# Mutations in a nanobody designed against a Bacteroidota deaminase

The target was the reactive intermediate/imine deaminase from Bacteroidota.

Target sequence (possibly one domain of the protein): MANKTPVFHPHVKDGFKSPAYSPGVICDGWLYVSGQTPIDYPSGQVMLGTIESETRKVMSNILEILEGAGCSFDDVVKTTVHLADIADFEIYNAVYASYFTGVLPARTTVQSVLNRGIKVEIDVVAKVPEQ

Starting nanobody, numbered sequentially: QVQLVETGGGLVQAGGSLRLSCAASGRPLRHYIIAWFRQAPGTEREFVALIYRKGRTEYADSVKGRFVISRDNDKNMAYLQMNSLKSEDTAIYYCGAPKYVVRGNIQGPESYDYWGQGTQVTVSS

In silico complex, binder last:
Amino acid sequence: MANKTPVFHPHVKDGFKSPAYSPGVICDGWLYVSGQTPIDYPSGQVMLGTIESETRKVMSNILEILEGAGCSFDDVVKTTVHLADIADFEIYNAVYASYFTGVLPARTTVQSVLNRGIKVEIDVVAKVPEQ
Amino acid sequence: QVQLVETGGGLVQAGGSLRLSCAASGRPLRHYIIAWFRQAPGTEREFVALIYRKGRTEYADSVKGRFVISRDNDKNMAYLQMNSLKSEDTAIYYCGAPKYVVRGNIQGPESYDYWGQGTQVTVSS
């Protein structure tokens, strides 16, 4: 059986656990971060807005999960991006790109029907630094 | 497995400053998120500040702008610089670290597995 370690967003409400997924999972030194939405973890509210503001919130949520596992964006090797409207690509891309320096991760960006009226959802895979 | 020891507590006048230190041994500090909590008599441990492995920080609203957490991984030390101290800051201060990754709210004491024995800070008027 594979050894899997759940990882949580550091501001998740006390006692909350989804019955269907983990916010992130580490297995064999790889961190898989569930698709992040523009949710505000302390309040539990989805922060609907422009594609720019939602992308910033999504990337911030990813960063906080990464940092909880000892990672940063520099450790990310793959991203998957779902846009509600592909016409938003240029604005999302400008915000997204601002979080990376050095070698950029491999990326897929697609249009999808998204939950709860959000404009963007992003997941990442990162290599956990050796301890 | 990591052992944490706090130092730097003492008696200080209101408006004064203190610097607390958290020394790690047994395992290198670089592996850990480090937080400071405090506890006054008859209360639960209260979050003060934390610093992630890569250096990002978080503060309780009550200390923001007055306290600064930092780390020096090469020296296996974390620090809490406390400025503009108030009588309400009187407490035993503890440094803590979670065992592994974040498994819940990082500002809750339940997320921490390793604690020092604490150092007393007393702020007199």

All structures and binding effects described here were computed, and none were measured.

## Variant 1

The binder was mutated from G to P at position 104, where the CDR3 glycine only grazed target F8, H9, P10 and V12. Predicted binding was greatly reduced, and the starting design remained the running best. No reliable bound arrangement emerged. Proline restricts the backbone and may have excluded a loop shape open to glycine.

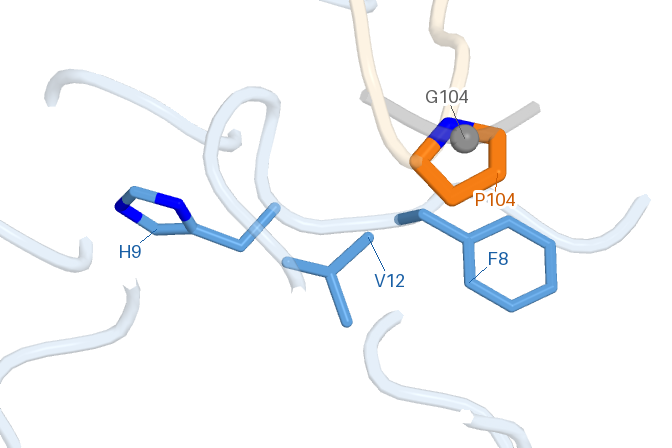
G to P at position 104, overlaid on the earlier design's pose, with the old side chain gray, the new one orange and target F8, H9 and V12 blue. These views use one predicted model apiece and draw its polar contacts as dashes; the description keeps to bonds found in a majority of the models.

## Variant 2

Two CDR3 mutations were combined: V to M at position 101 and V to Y at position 102. V101 had rested against target V7, while V102 had formed backbone hydrogen bonds with target F8 and G68 and touched P10 and G68. The pair was computed to be highly unfavorable and was dropped. The binder could not be placed with confidence, perhaps because one or both larger side chains obstructed the backbone pairing.

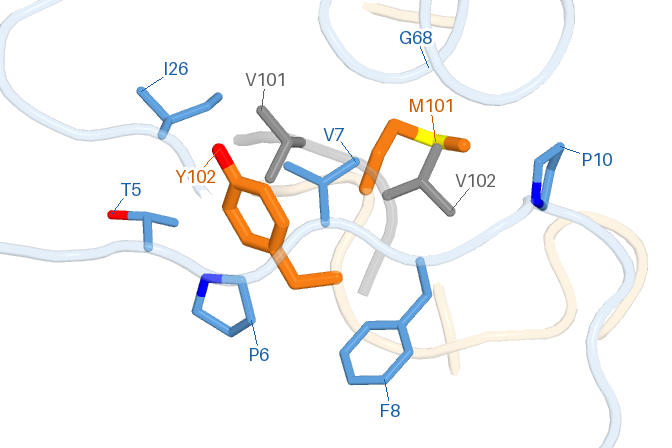
V to M at position 101 and V to Y at position 102, with target V7, F8, P10 and G68.

## Variant 3

This variant paired V to A at position 101 with E to G at position 110, both in CDR3. V101 had touched target V7, whereas E110 had no persistent target contact. Predicted binding was improved, and both mutations entered the running best. A101 kept V7 and added target A69, and binder Y100 reached target T5. The smaller alanine may have let the loop settle closer, although neither mutation was tested alone.

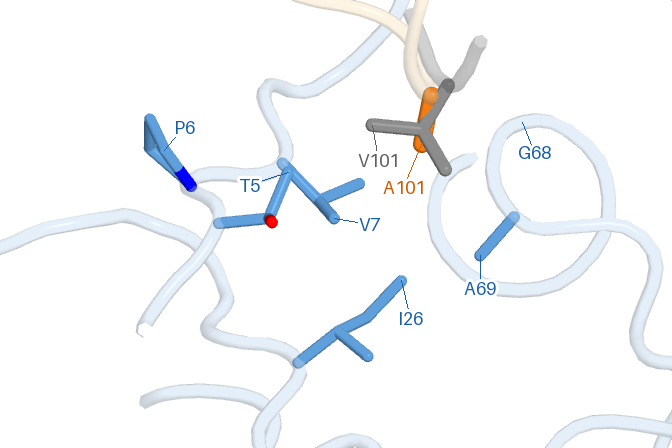
V to A at position 101, with target T5, V7 and A69.

## Variant 4

G to P at position 104 was tried on the new running best, where the glycine still brushed target F8, H9, P10 and V12. The variant was expected to be a weaker binder and was not kept. P104 lay against F8 and V12. Binder R53 gained a hydrogen bond to target Q131, R56 a salt bridge to target E64, and V102 contact with target V7. However, binder E58, Y100 and A101 lost their packing against target H11, T5 and V7, respectively, suggesting that accommodating proline disturbed the wider interface.

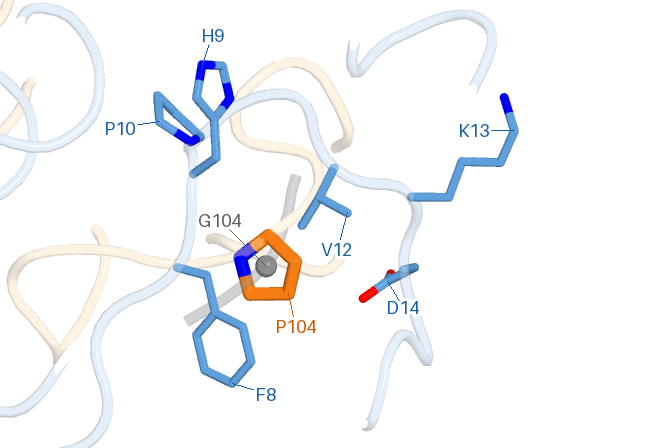
G to P at position 104, with target F8, H9, P10 and V12.

## Variant 5

The same lightly contacting glycine was replaced by a branched hydrophobic residue, G to I at position 104. Predicted binding fell sharply, leaving the running best unchanged. No dependable pose was found; isoleucine may have been too bulky or too restrictive for this part of the loop.

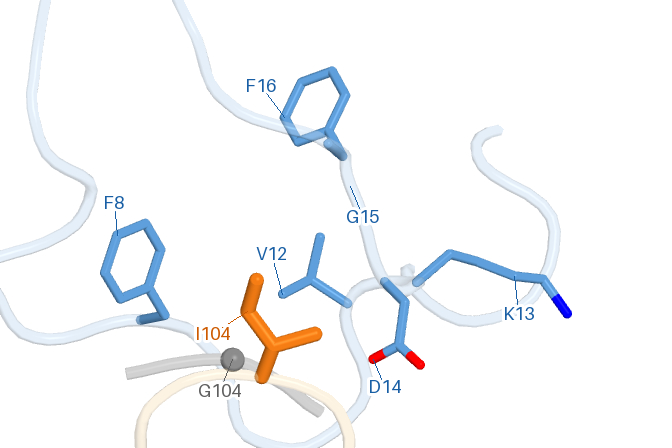
G to I at position 104, with target F8, V12, K13 and D14.

## Variant 6

In CDR2, Y to D at position 52 replaced a ring that lay against target E67 and G68. The mutation was computed to be strongly unfavorable, and tyrosine was retained. The binder's placement became uncertain. Aspartate probably both removed the ring's packing and brought a negative charge near the acidic E67.

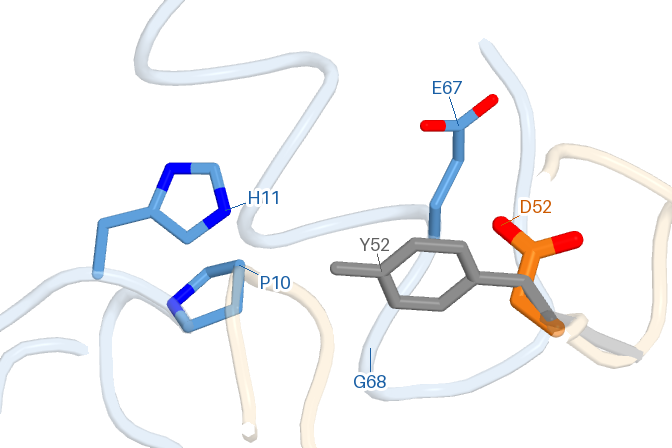
Y to D at position 52, overlaid on the earlier design's pose, with target P10, H11, E67 and G68.

## Variant 7

G to L at position 104 put a flexible hydrophobic side chain where glycine had skimmed target F8, H9, P10 and V12. This variant was expected to be a much weaker binder and was discarded. It gave no reliable complex. Leucine branches farther from the backbone than isoleucine, so branch position alone seemed unlikely to explain the losses.

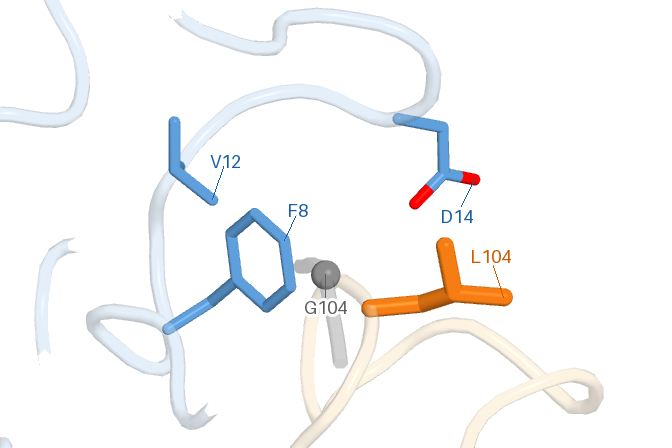
G to L at position 104, with target F8, V12 and D14.

## Variant 8

G to W at position 104 placed a large aromatic residue beside the same target loop. Predicted binding was greatly reduced, so glycine stayed. W104 touched target D14, but binder V102 lost its packing against target F8, and binder K54 lost target C71 and S72. Making room for the ring may have shifted the binder enough to affect CDR2.

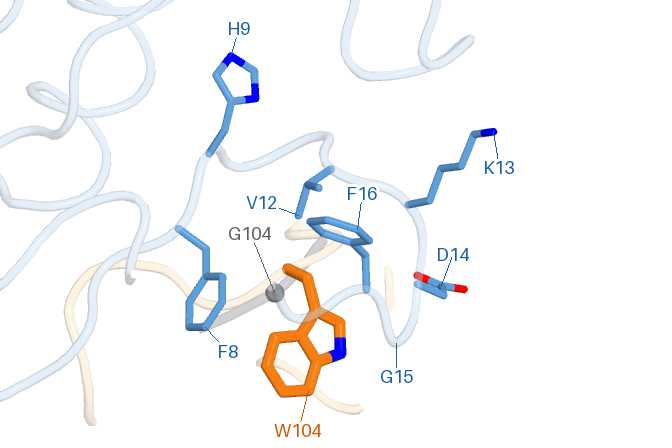
G to W at position 104, with target F8, V12 and D14.

## Variant 9

R to Q at position 53 changed a CDR2 residue that rested on target G70. The mutation was computed to be favorable and joined the running best. Q53 touched the same glycine, so the contacts did not explain the gain. A shorter, neutral side chain may simply have been easier to accommodate.

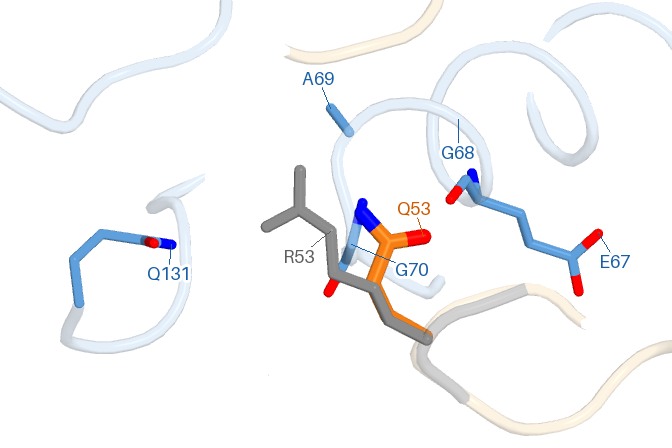
R to Q at position 53, with target E67, G70 and Q131.

## Variant 10

V to W at position 102 was combined with N to V at position 105 in CDR3. V102 had paired with the backbone of target F8 and G68 and packed against both and P10. N105 had touched target H11 and hydrogen-bonded to the V12 backbone. Predicted binding dropped steeply, and neither mutation was kept. No trustworthy pose remained. Crowding by tryptophan was plausible, but its effect could not be separated from the loss of asparagine.

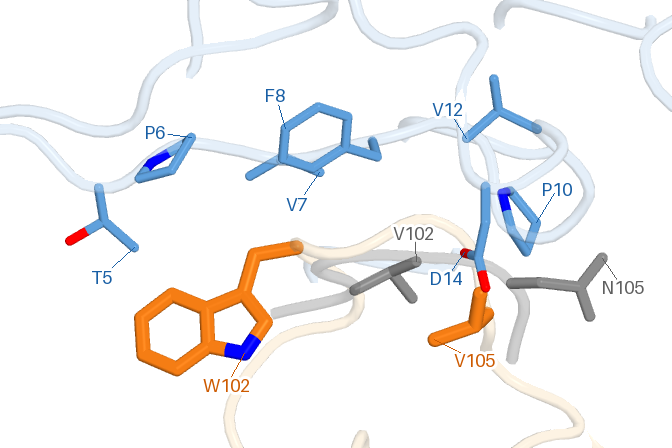
V to W at position 102 and N to V at position 105, with target F8, P10, V12 and D14.

## Variant 11

R to G at position 103 removed a CDR3 side chain in only marginal contact with target F8. The result was expected to be a weaker binder, and arginine was retained. G103 made similarly marginal contact, leaving the loss unexplained by packing. A second consecutive glycine may have made the loop too flexible.

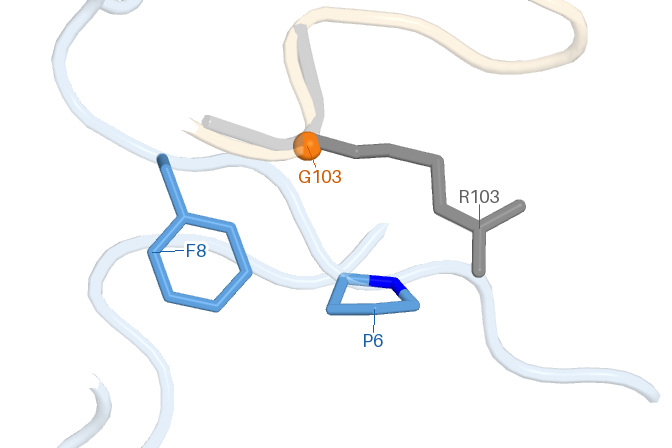
R to G at position 103, with target P6 and F8.

## Variant 12

P to V at position 98 altered a residue at the base of CDR3 with no persistent target contact. Predicted binding was greatly improved, and the variant became the running best. V98 also stayed off the target, but binder K99 now touched target Q131, and Y100 lay against target I26 and A69. Binder A101 left target V7, while V102 lost its packing and backbone bond with target F8. A101 now paired with the backbone of F8 and G68, suggesting that removing proline's constraint let the loop shift into a better register.

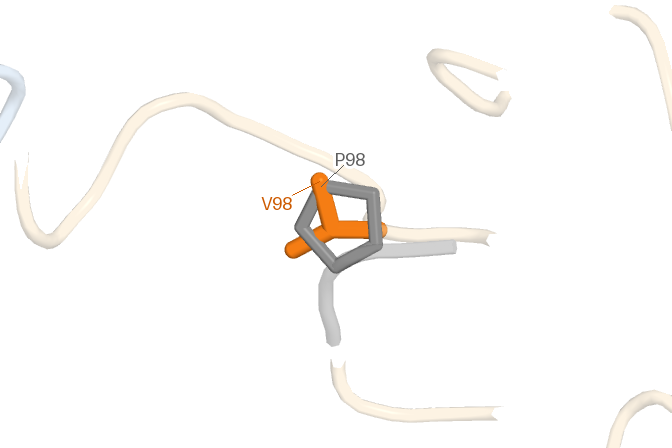
P to V at position 98, with no target residue close enough to be drawn.

## Variant 13

Y to W at position 100 enlarged the CDR3 ring resting on target I26 and A69. Predicted binding was essentially unchanged, and the running best kept tyrosine. W100 preserved both contacts and added target T5, suggesting that either ring covered this hydrophobic patch adequately.

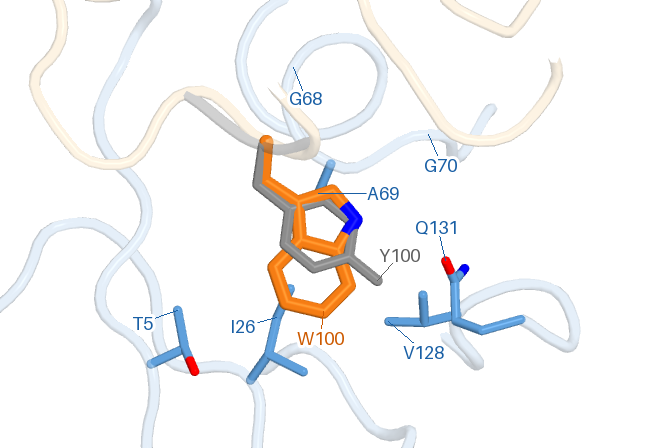
Y to W at position 100, with target T5, I26 and A69.

## Variant 14

I to Y at position 106 changed a CDR3 residue that packed against target P10 and shared a backbone hydrogen bond with it. The mutation was computed to be highly unfavorable and was dropped. Y106 kept both interactions, but binder A101 lost contact with P10, and N105 lost its backbone bond to target V12. The larger ring may have displaced the preceding stretch of loop.

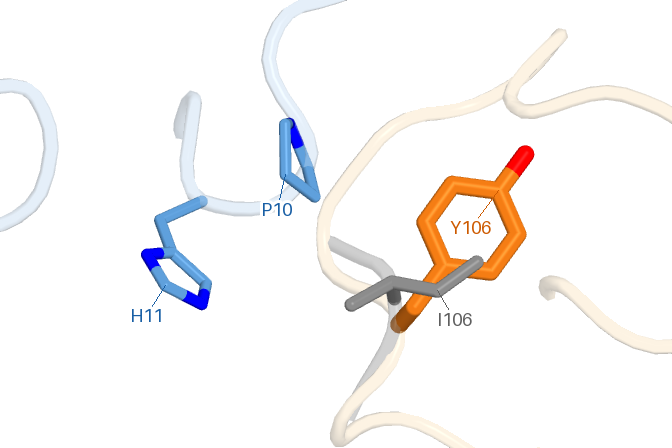
I to Y at position 106, with target P10 and H11.

## Variant 15

G to F at position 104 replaced the glycine, which now lightly touched target K17 as well as F8, H9, P10 and V12. Predicted binding was reduced, and the running best stood. F104 lay against target V12, K13 and D14, but binder A101 lost target P10, and R103 lost its backbone hydrogen bond to K17. Again, added packing appeared to come at the expense of the loop's fit.

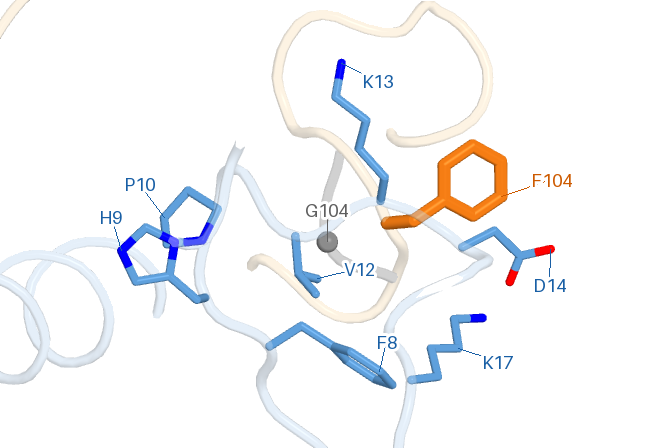
G to F at position 104, with target V12, K13, D14 and K17.

## Variant 16

N to L at position 105 changed a CDR3 residue whose backbone paired with target P10 and V12. The mutation was computed to be about neutral and was not carried forward. L105 kept the P10 bond, lacked the V12 bond and touched target K13, changes that may have offset each other.

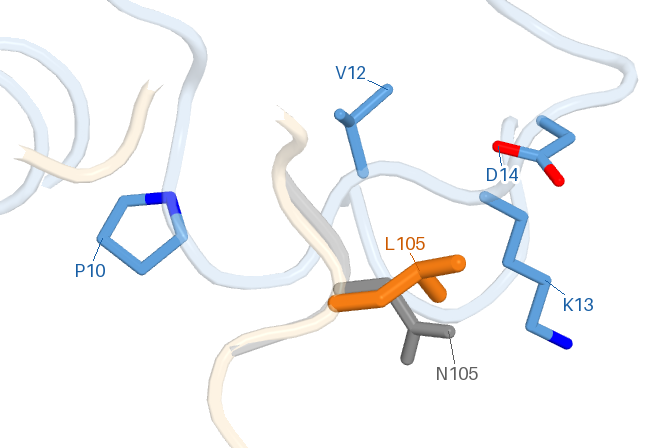
N to L at position 105, with target P10, V12, K13 and D14.

## The best design and what the predictions favored

Variant 12 was the best design overall and was expected to be a much stronger binder than the starting nanobody. It carried R to Q at position 53, P to V at position 98, V to A at position 101 and E to G at position 110.

Final sequence: QVQLVETGGGLVQAGGSLRLSCAASGRPLRHYIIAWFRQAPGTEREFVALIYQKGRTEYADSVKGRFVISRDNDKNMAYLQMNSLKSEDTAIYYCGAVKYAVRGNIQGPGSYDYWGQGTQVTVSS

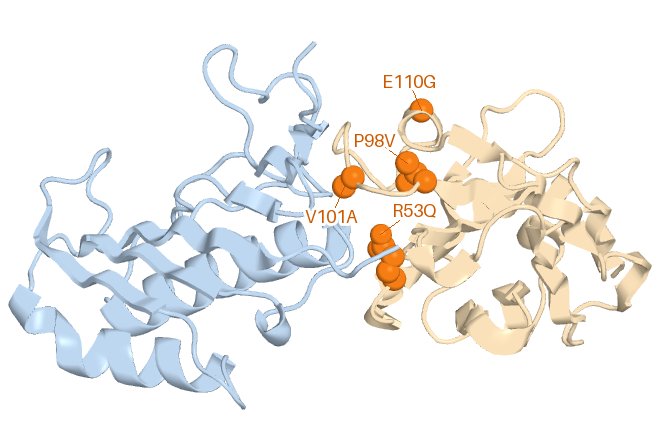
The whole final complex, with the target pale blue, the binder pale orange and side chains that differ from the start shown as orange spheres.

The predictions favored a CDR3 that paired closely with the target backbone, through binder A101 at target F8 and G68, N105 at P10 and V12, and I106 at P10. This arrangement went with valine rather than proline at binder position 98, compact residues at 101 and 102, and glycine at 104. Position 100 accepted tyrosine or tryptophan against target I26 and A69, and position 105 tolerated leucine.

In CDR2, the predictions favored aromatic Y52 against target E67 and G68, and glutamine over arginine at position 53. Binder K54 and R56 formed modelled salt bridges with target D75 and E67, and binder H31 and E58 hydrogen-bonded to target Q131 and H11, although these positions were not varied.

The predictions argued against proline or large hydrophobic residues at binder position 104, aspartate at 52, glycine at 103 and tyrosine at 106. Large aromatics at 102 were also suspect, though tested only alongside other mutations. Overall, they favored a well-fitting loop backbone over added side-chain bulk.